The target is dUTP diphosphatase from Bacillota.

Target sequence: MRGFKVVSFFEDKGINIPQRKTKASAGYDLEAAIDVVLNPGEVKLVPTGVKAYMPEDEVLLIYIRSSLAVKKGLLLANGVGVVDADYYDNPENEGHIMIPLFNPGKEPVTIRKGERIAQGIFTRYLKADDDEALGQRTGGFGSTGQ

Starting antibody Fv, with heavy (HC) and light (LC) chains each numbered sequentially: VH: QVQLQESGAEVMKPGASVKISCKATGYTFTDHSMEWVKQRPGHGLEWIGEINLKEGKTYYNEKFKGKATFTADTSSNTAYMQLSSLTSEDSAVYYCARVGGGSGYWGQGTTLTVSS VL: DIELTQSPATLSVTPGDSVSLSCRASQSVSVILHWYQQKSHESPRLLIKYANELLSGIPSRFSGSGSGTDFTLSINSVETEDFGMYFCQQSMRLPRTFGGGTKLEIK

Structure prediction before any mutation:
Amino acid sequence: MRGFKVVSFFEDKGINIPQRKTKASAGYDLEAAIDVVLNPGEVKLVPTGVKAYMPEDEVLLIYIRSSLAVKKGLLLANGVGVVDADYYDNPENEGHIMIPLFNPGKEPVTIRKGERIAQGIFTRYLKADDDEALGQRTGGFGSTGQ
Amino acid sequence: QVQLQESGAEVMKPGASVKISCKATGYTFTDHSMEWVKQRPGHGLEWIGEINLKEGKTYYNEKFKGKATFTADTSSNTAYMQLSSLTSEDSAVYYCARVGGGSGYWGQGTTLTVSS
Amino acid sequence: DIELTQSPATLSVTPGDSVSLSCRASQSVSVILHWYQQKSHESPRLLIKYANELLSGIPSRFSGSGSGTDFTLSINSVETEDFGMYFCQQSMRLPRTFGGGTKLEIK
Repeated sequence: MRGFKVVSFFEDKGINIPQRKTKASAGYDLEAAIDVVLNPGEVKLVPTGVKAYMPEDEVLLIYIRSSLAVKKGLLLANGVGVVDADYYDNPENEGHIMIPLFNPGKEPVTIRKGERIAQGIFTRYLKADDDEALGQRTGGFGSTGQ
Repeated sequence: QVQLQESGAEVMKPGASVKISCKATGYTFTDHSMEWVKQRPGHGLEWIGEINLKEGKTYYNEKFKGKATFTADTSSNTAYMQLSSLTSEDSAVYYCARVGGGSGYWGQGTTLTVSS
Repeated sequence: DIELTQSPATLSVTPGDSVSLSCRASQSVSVILHWYQQKSHESPRLLIKYANELLSGIPSRFSGSGSGTDFTLSINSVETEDFGMYFCQQSMRLPRTFGGGTKLEIK
């Protein structure tokens, strides 16, 4: 129905499937697949090593973790990531979820492999009247279509 | 010990089809994707595509769509690549390799010669 | 497709020399770049995965560095067994692509 799998690019990297921390929390923790340094002013796509599948009437929304925002001063460059259901197994990157982190600070910030860098929430979405979107997703980072 | 054993060398006529096998031992076959790579003598390596053996999903390099078809038999731990409508451009060594970020395990290579 | 450009095409060296092989990607591949060695009549051998992770059993004279678009394979004190072809590969995006290779040969 919905869930996460490891992309082939990271099959031997020991990627953890995203989990919720508690029974009632909504967010699935997404981990960095590699060590990354973000220098001041940099935006980097941080690989998670995972892809997400879901029903076509759902979306996975990606938020920054509060600990990264508050303690390390990092932001999502796109504000909120939107992972569409048709991103999964796309022919360009298998649906690999990458997190665009931005360091607006004045010091380098290090992220370690396995560090939880974002959280994803599955939710339903609605369509406008006269919706005619029939195209197939081929790529991108995160869920930016077209 | 992880081992990938490919089928033997093939000599084929133009227009024929050939099926190259890659038998895997020493690991759980469906835990890793299998990729196929073409190498012509003195040339580089070309990724043909891969099969995700757990999901059954195939990915093809657009250059080889319609040329290559991947299948697998999980009961025999064997992956297959069929090449169709052979031409002299298909003469090469073909490798299977176990995907794992980089590919750490390769078959010994199958030499295909297509001659008229 | 992400194009990988390796340079130089040929490196002629004497055993004991230290060398660097370059691989440049047409767009960022983060660190998802791997290095292979191929000797005559052999299958490729994975040396380094994810830009800088040396595989078990590969001599420590091999190292890798880089991220984004520019990557380097370094060999400190080349030994006679190191001569052959070296390829980089990206697997950030499909199709996975290989560089054209660098031939390391004896001077």

All structures and binding effects described here are computed predictions, not measurements.

With the starting design as the template, LC R93K left predicted affinity at baseline. Arg93 in CDR-L3 had formed a salt bridge with target Glu92, whereas lysine only grazed that residue. The bridge seemed dispensable, at least while the positive charge remained.

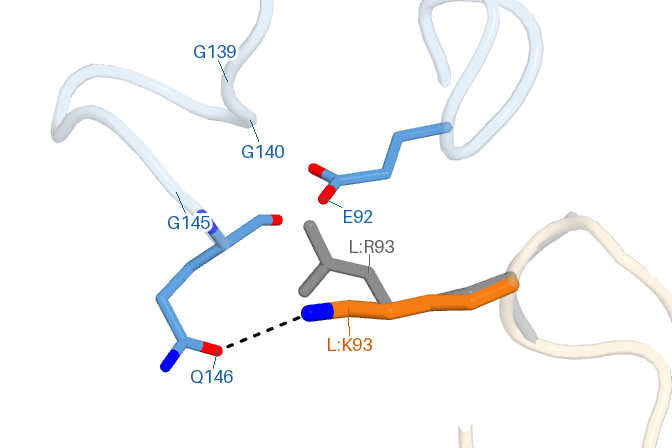
LC R93K near target Glu92, with the old side chain gray, the new one orange and target residues blue. Only one of the repeated predictions is pictured each time, with dashes for its possible hydrogen bonds; only those that persist from model to model count as bonds in the text.

The HC N52E candidate was predicted to bind less tightly than the template. Asn52 in CDR-H2 had brushed target Lys51. Glutamate found no lasting partner, and HC Glu55 lost its hydrogen bond to target Tyr88. An unpaired charge was probably unwelcome in a loop already carrying HC Glu50 and Glu55.

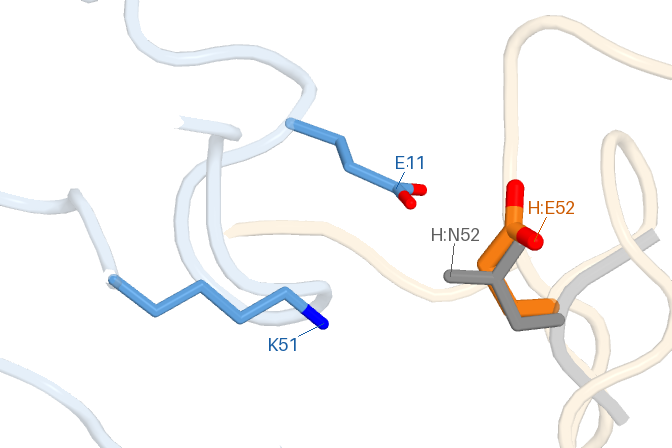
HC N52E with target Glu11 and Lys51.

After LC V31D, the modelled binder held the target more tightly. Val31 in CDR-L1 had rested against target Ile34, while aspartate formed a salt bridge with target Lys44. LC Ser30 and HC Gly101 gained hydrogen bonds to the backbones of target Leu45 and Phe9, respectively, and LC Ile32 reached target Pro47. Complementary charge may have helped seat the whole loop. This candidate became the template.

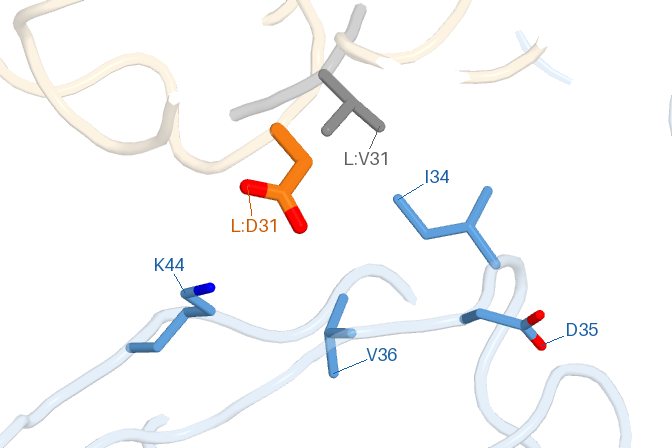
LC V31D with target Ile34, Val36 and Lys44.

LC S30Q brought a predicted loss of affinity. Glutamine kept the serine's hydrogen bond to the target Leu45 backbone and added contact with target Pro47. However, HC Ser33 and Gly101 lost their backbone hydrogen bonds to target Phe9, Glu11 and Asp12. The longer side chain may have shifted the binder at the heavy chain's expense.

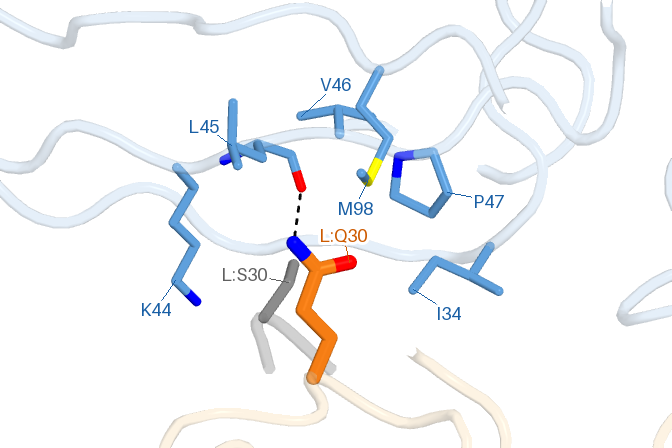
LC S30Q with target Lys44, Leu45 and Pro47.

Relative to the template, LC Q27R kept computed affinity about level. Neither side chain at this CDR-L1 position engaged the target consistently. LC Ile32 lost contact with target Phe10, and LC Lys49 its salt bridge with target Asp12, at no evident cost.

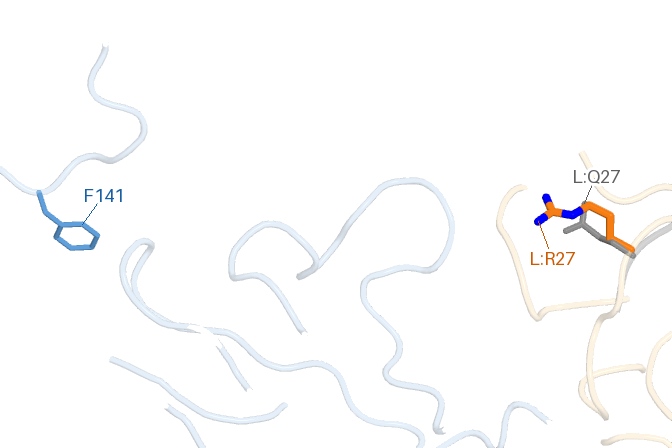
LC Q27R with target Phe141.

The HC S33D candidate was predicted to bind far less tightly. Aspartate kept this CDR-H1 position's backbone hydrogen bond to target Glu11 and touched target Ser8, but its charge lay close to target Glu11 and Glu94. Repulsion was the likely cause. HC Glu55 also left target Lys51 and Tyr88 for target Lys5.

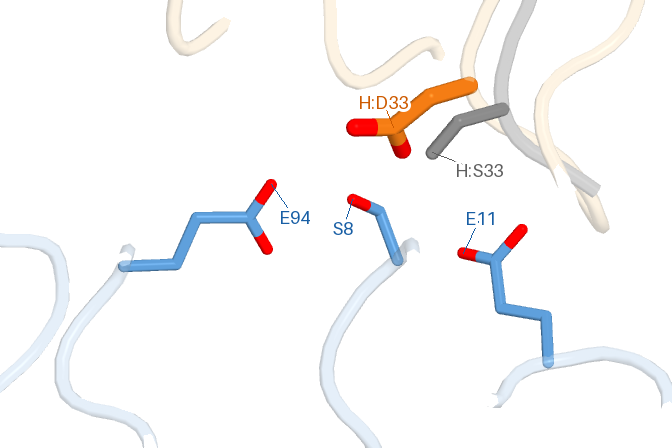
HC S33D with target Ser8, Glu11 and Glu94.

After LC I32V, the modelled binder held on about as tightly as the template. Isoleucine had touched target Phe10 and Pro47, but the shorter valine reached only Phe10. LC Leu94 gained contact with target Phe9, while LC Asp31 lost its salt bridge, suggesting that the bridge alone did not account for the benefit of LC V31D.

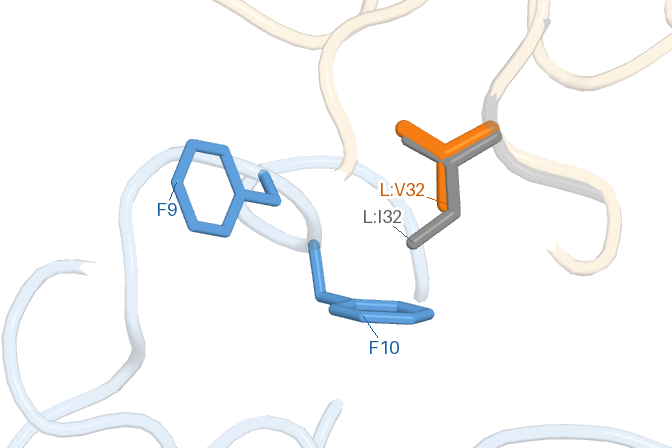
LC I32V with target Phe9 and Phe10, the old binder laid onto the new pose.

HC V99Q registered little change in predicted affinity. Glutamine lay against target Ser8 as valine had, and HC Ser33 gained a hydrogen bond to target Glu11. This CDR-H3 position apparently accepted polar and nonpolar side chains alike.

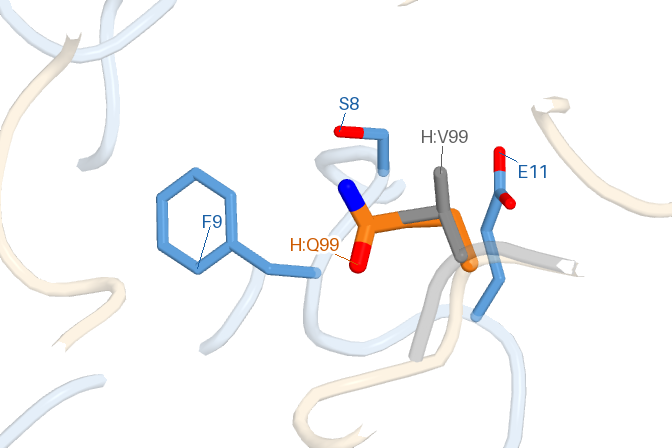
HC V99Q with target Ser8, Phe9 and Glu11.

Against the template, LC I32L raised predicted affinity. Leucine touched the same target residues as isoleucine, Phe10 and Pro47, while hydrogen bonds from HC Gly101 to target Asp12 and from LC Arg96 to target Ser8 disappeared. The contacts did not explain the gain, though leucine, branching farther from the backbone than isoleucine or valine, may have fitted this hydrophobic patch better. The mutation joined LC V31D in the template.

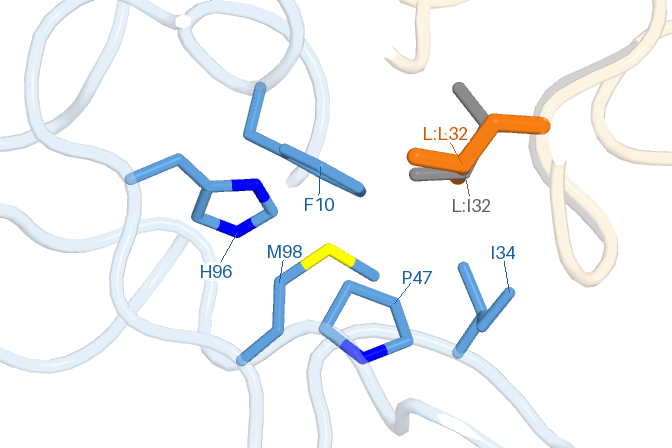
LC I32L with target Phe10, Ile34 and Pro47.

The HC Y59S candidate was predicted to bind about as tightly as the template. Tyr59 in CDR-H2 had hydrogen-bonded to target Asp89 and lain across it and target Pro91 and Glu94. Serine kept none of this. HC His32 also left target Glu11, and HC Glu55 traded target Lys51 and Tyr88 for target Lys5. The tyrosine apparently contributed less than its contacts implied.

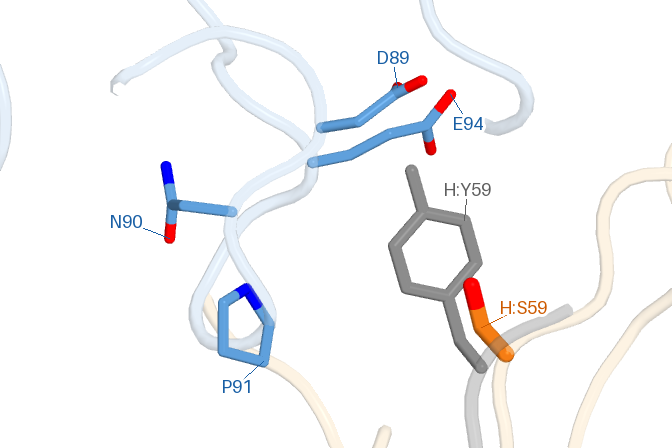
HC Y59S with target Asp89, Pro91 and Glu94.

After LC R93K, now made on the updated template, the modelled grip was essentially unchanged. This time lysine lay against target Glu92 and preserved the salt bridge, and LC Arg96 regained its hydrogen bond to target Ser8. Either basic residue appeared to serve.

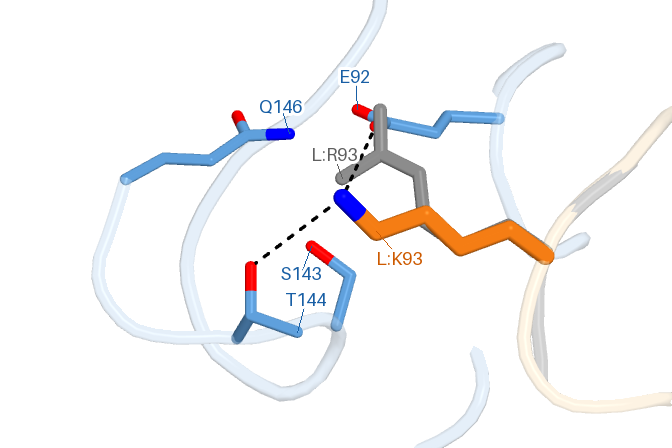
LC R93K near target Glu92.

HC E55D had little predicted effect on affinity. The shorter aspartate lost both the salt bridge with target Lys51 and the hydrogen bond to target Tyr88, while staying near the like charge of target Asp89. Those bonds probably added little, as is common for polar contacts that compete with water.

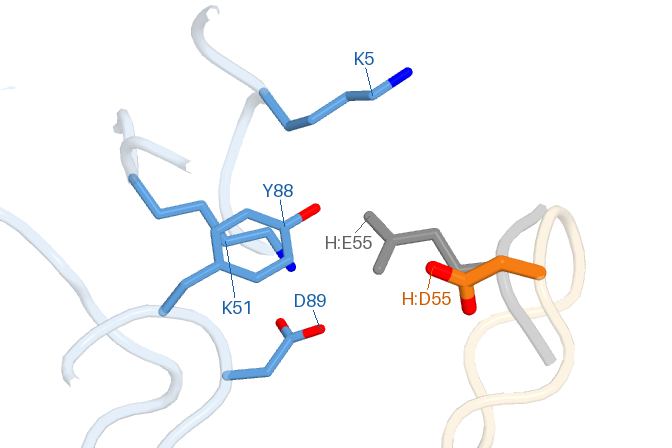
HC E55D with target Lys51, Tyr88 and Asp89.

With the template as the reference, HC Y59N kept expected affinity at baseline. Like serine, asparagine retained none of the tyrosine's contacts with target Asp89, Pro91 and Glu94, and HC His32 and Glu55 shifted as they had with serine. This reinforced the inference that the ring was optional.

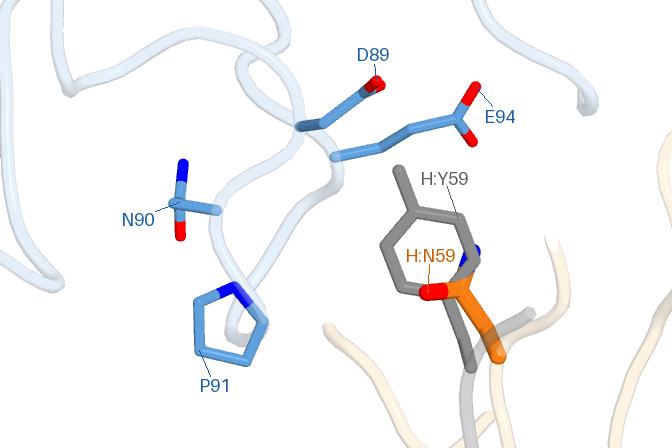
HC Y59N with target Asp89, Pro91 and Glu94.

The LC D31F candidate was predicted to bind much less tightly. Phenylalanine replaced the salt bridge to target Lys44 with packing against that lysine and target Ile34 and Val36. LC Met92 lost contact with target Leu45, and new contacts with target Ser8 and Asp12 did not compensate. Taken with the original valine, this suggested that the site preferred a small acidic group to a hydrophobic one, especially a bulky ring.

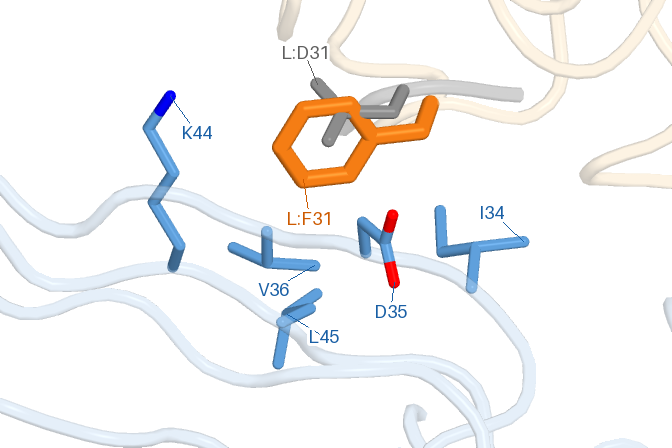
LC D31F with target Ile34, Val36 and Lys44.

After LC L94E, the binder was predicted to hold on far more loosely. Leu94 in CDR-L3 had nestled against target Pro91 and Glu92, sharing a backbone hydrogen bond with the latter. The candidate could not be placed reliably on the target, so its contacts were unknown. Plausibly, glutamate sacrificed hydrophobic packing and was repelled by the acidic loop.

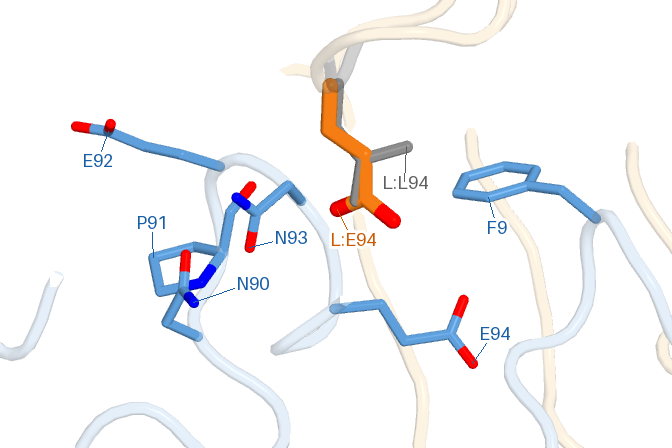
LC L94E laid onto the template's pose, with target Pro91, Glu92 and Glu94.

HC H32K made little difference to predicted affinity. Histidine in CDR-H1 had leaned on target Glu11, and lysine instead hydrogen-bonded to its backbone. The added positive charge formed no salt bridge, which may explain the lack of benefit.

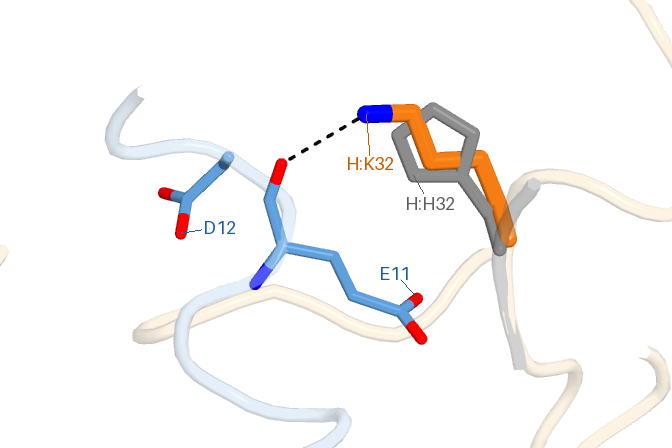
HC H32K with target Glu11 and Asp12.

Compared with the template, LC R96H held computed affinity steady. Arginine at this CDR-L3 position had only skimmed target Phe9, whereas histidine settled against it, and HC His32 gained contact with target Asp12. The closer packing brought no clear advantage.

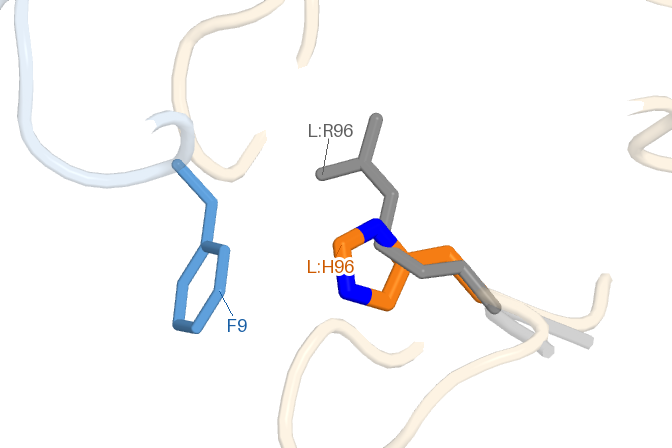
LC R96H with target Phe9.

The best design overall carried LC V31D + I32L. It had a confidently modelled interface and was predicted to bind far more tightly than the starting antibody.

Final sequence: VH: QVQLQESGAEVMKPGASVKISCKATGYTFTDHSMEWVKQRPGHGLEWIGEINLKEGKTYYNEKFKGKATFTADTSSNTAYMQLSSLTSEDSAVYYCARVGGGSGYWGQGTTLTVSS VL: DIELTQSPATLSVTPGDSVSLSCRASQSVSDLLHWYQQKSHESPRLLIKYANELLSGIPSRFSGSGSGTDFTLSINSVETEDFGMYFCQQSMRLPRTFGGGTKLEIK

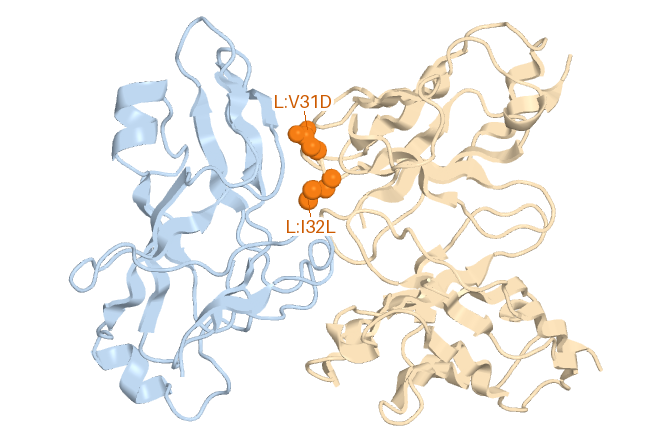
The whole final complex, with the target pale blue, the binder pale orange and the side chains that differ from the start as orange spheres.

The predictions favored a closely fitted CDR-L1: a small serine at LC position 30 bonding to the target Leu45 backbone, aspartate at 31 facing target Lys44, and leucine at 32 against target Phe10 and Pro47. They also favored keeping hydrophobic LC Leu94 against target Pro91 and Glu92, and uncharged residues at HC positions 33 and 52. LC Tyr50 covered target Phe10, Lys13 and Ile34, and LC Met92 met target Leu45 and Met98, but neither was mutated, so their importance remained untested.

HC positions 32, 55, 59 and 99 and LC positions 27, 93 and 96 tolerated the replacements tried, without predicted gain. The changes to avoid, according to the models, were extra bulk at LC positions 30 and 31 and new negative charge at HC 33, HC 52 or LC 94, particularly where it would face target Glu11 or the acidic loop from Asp89 to Glu94.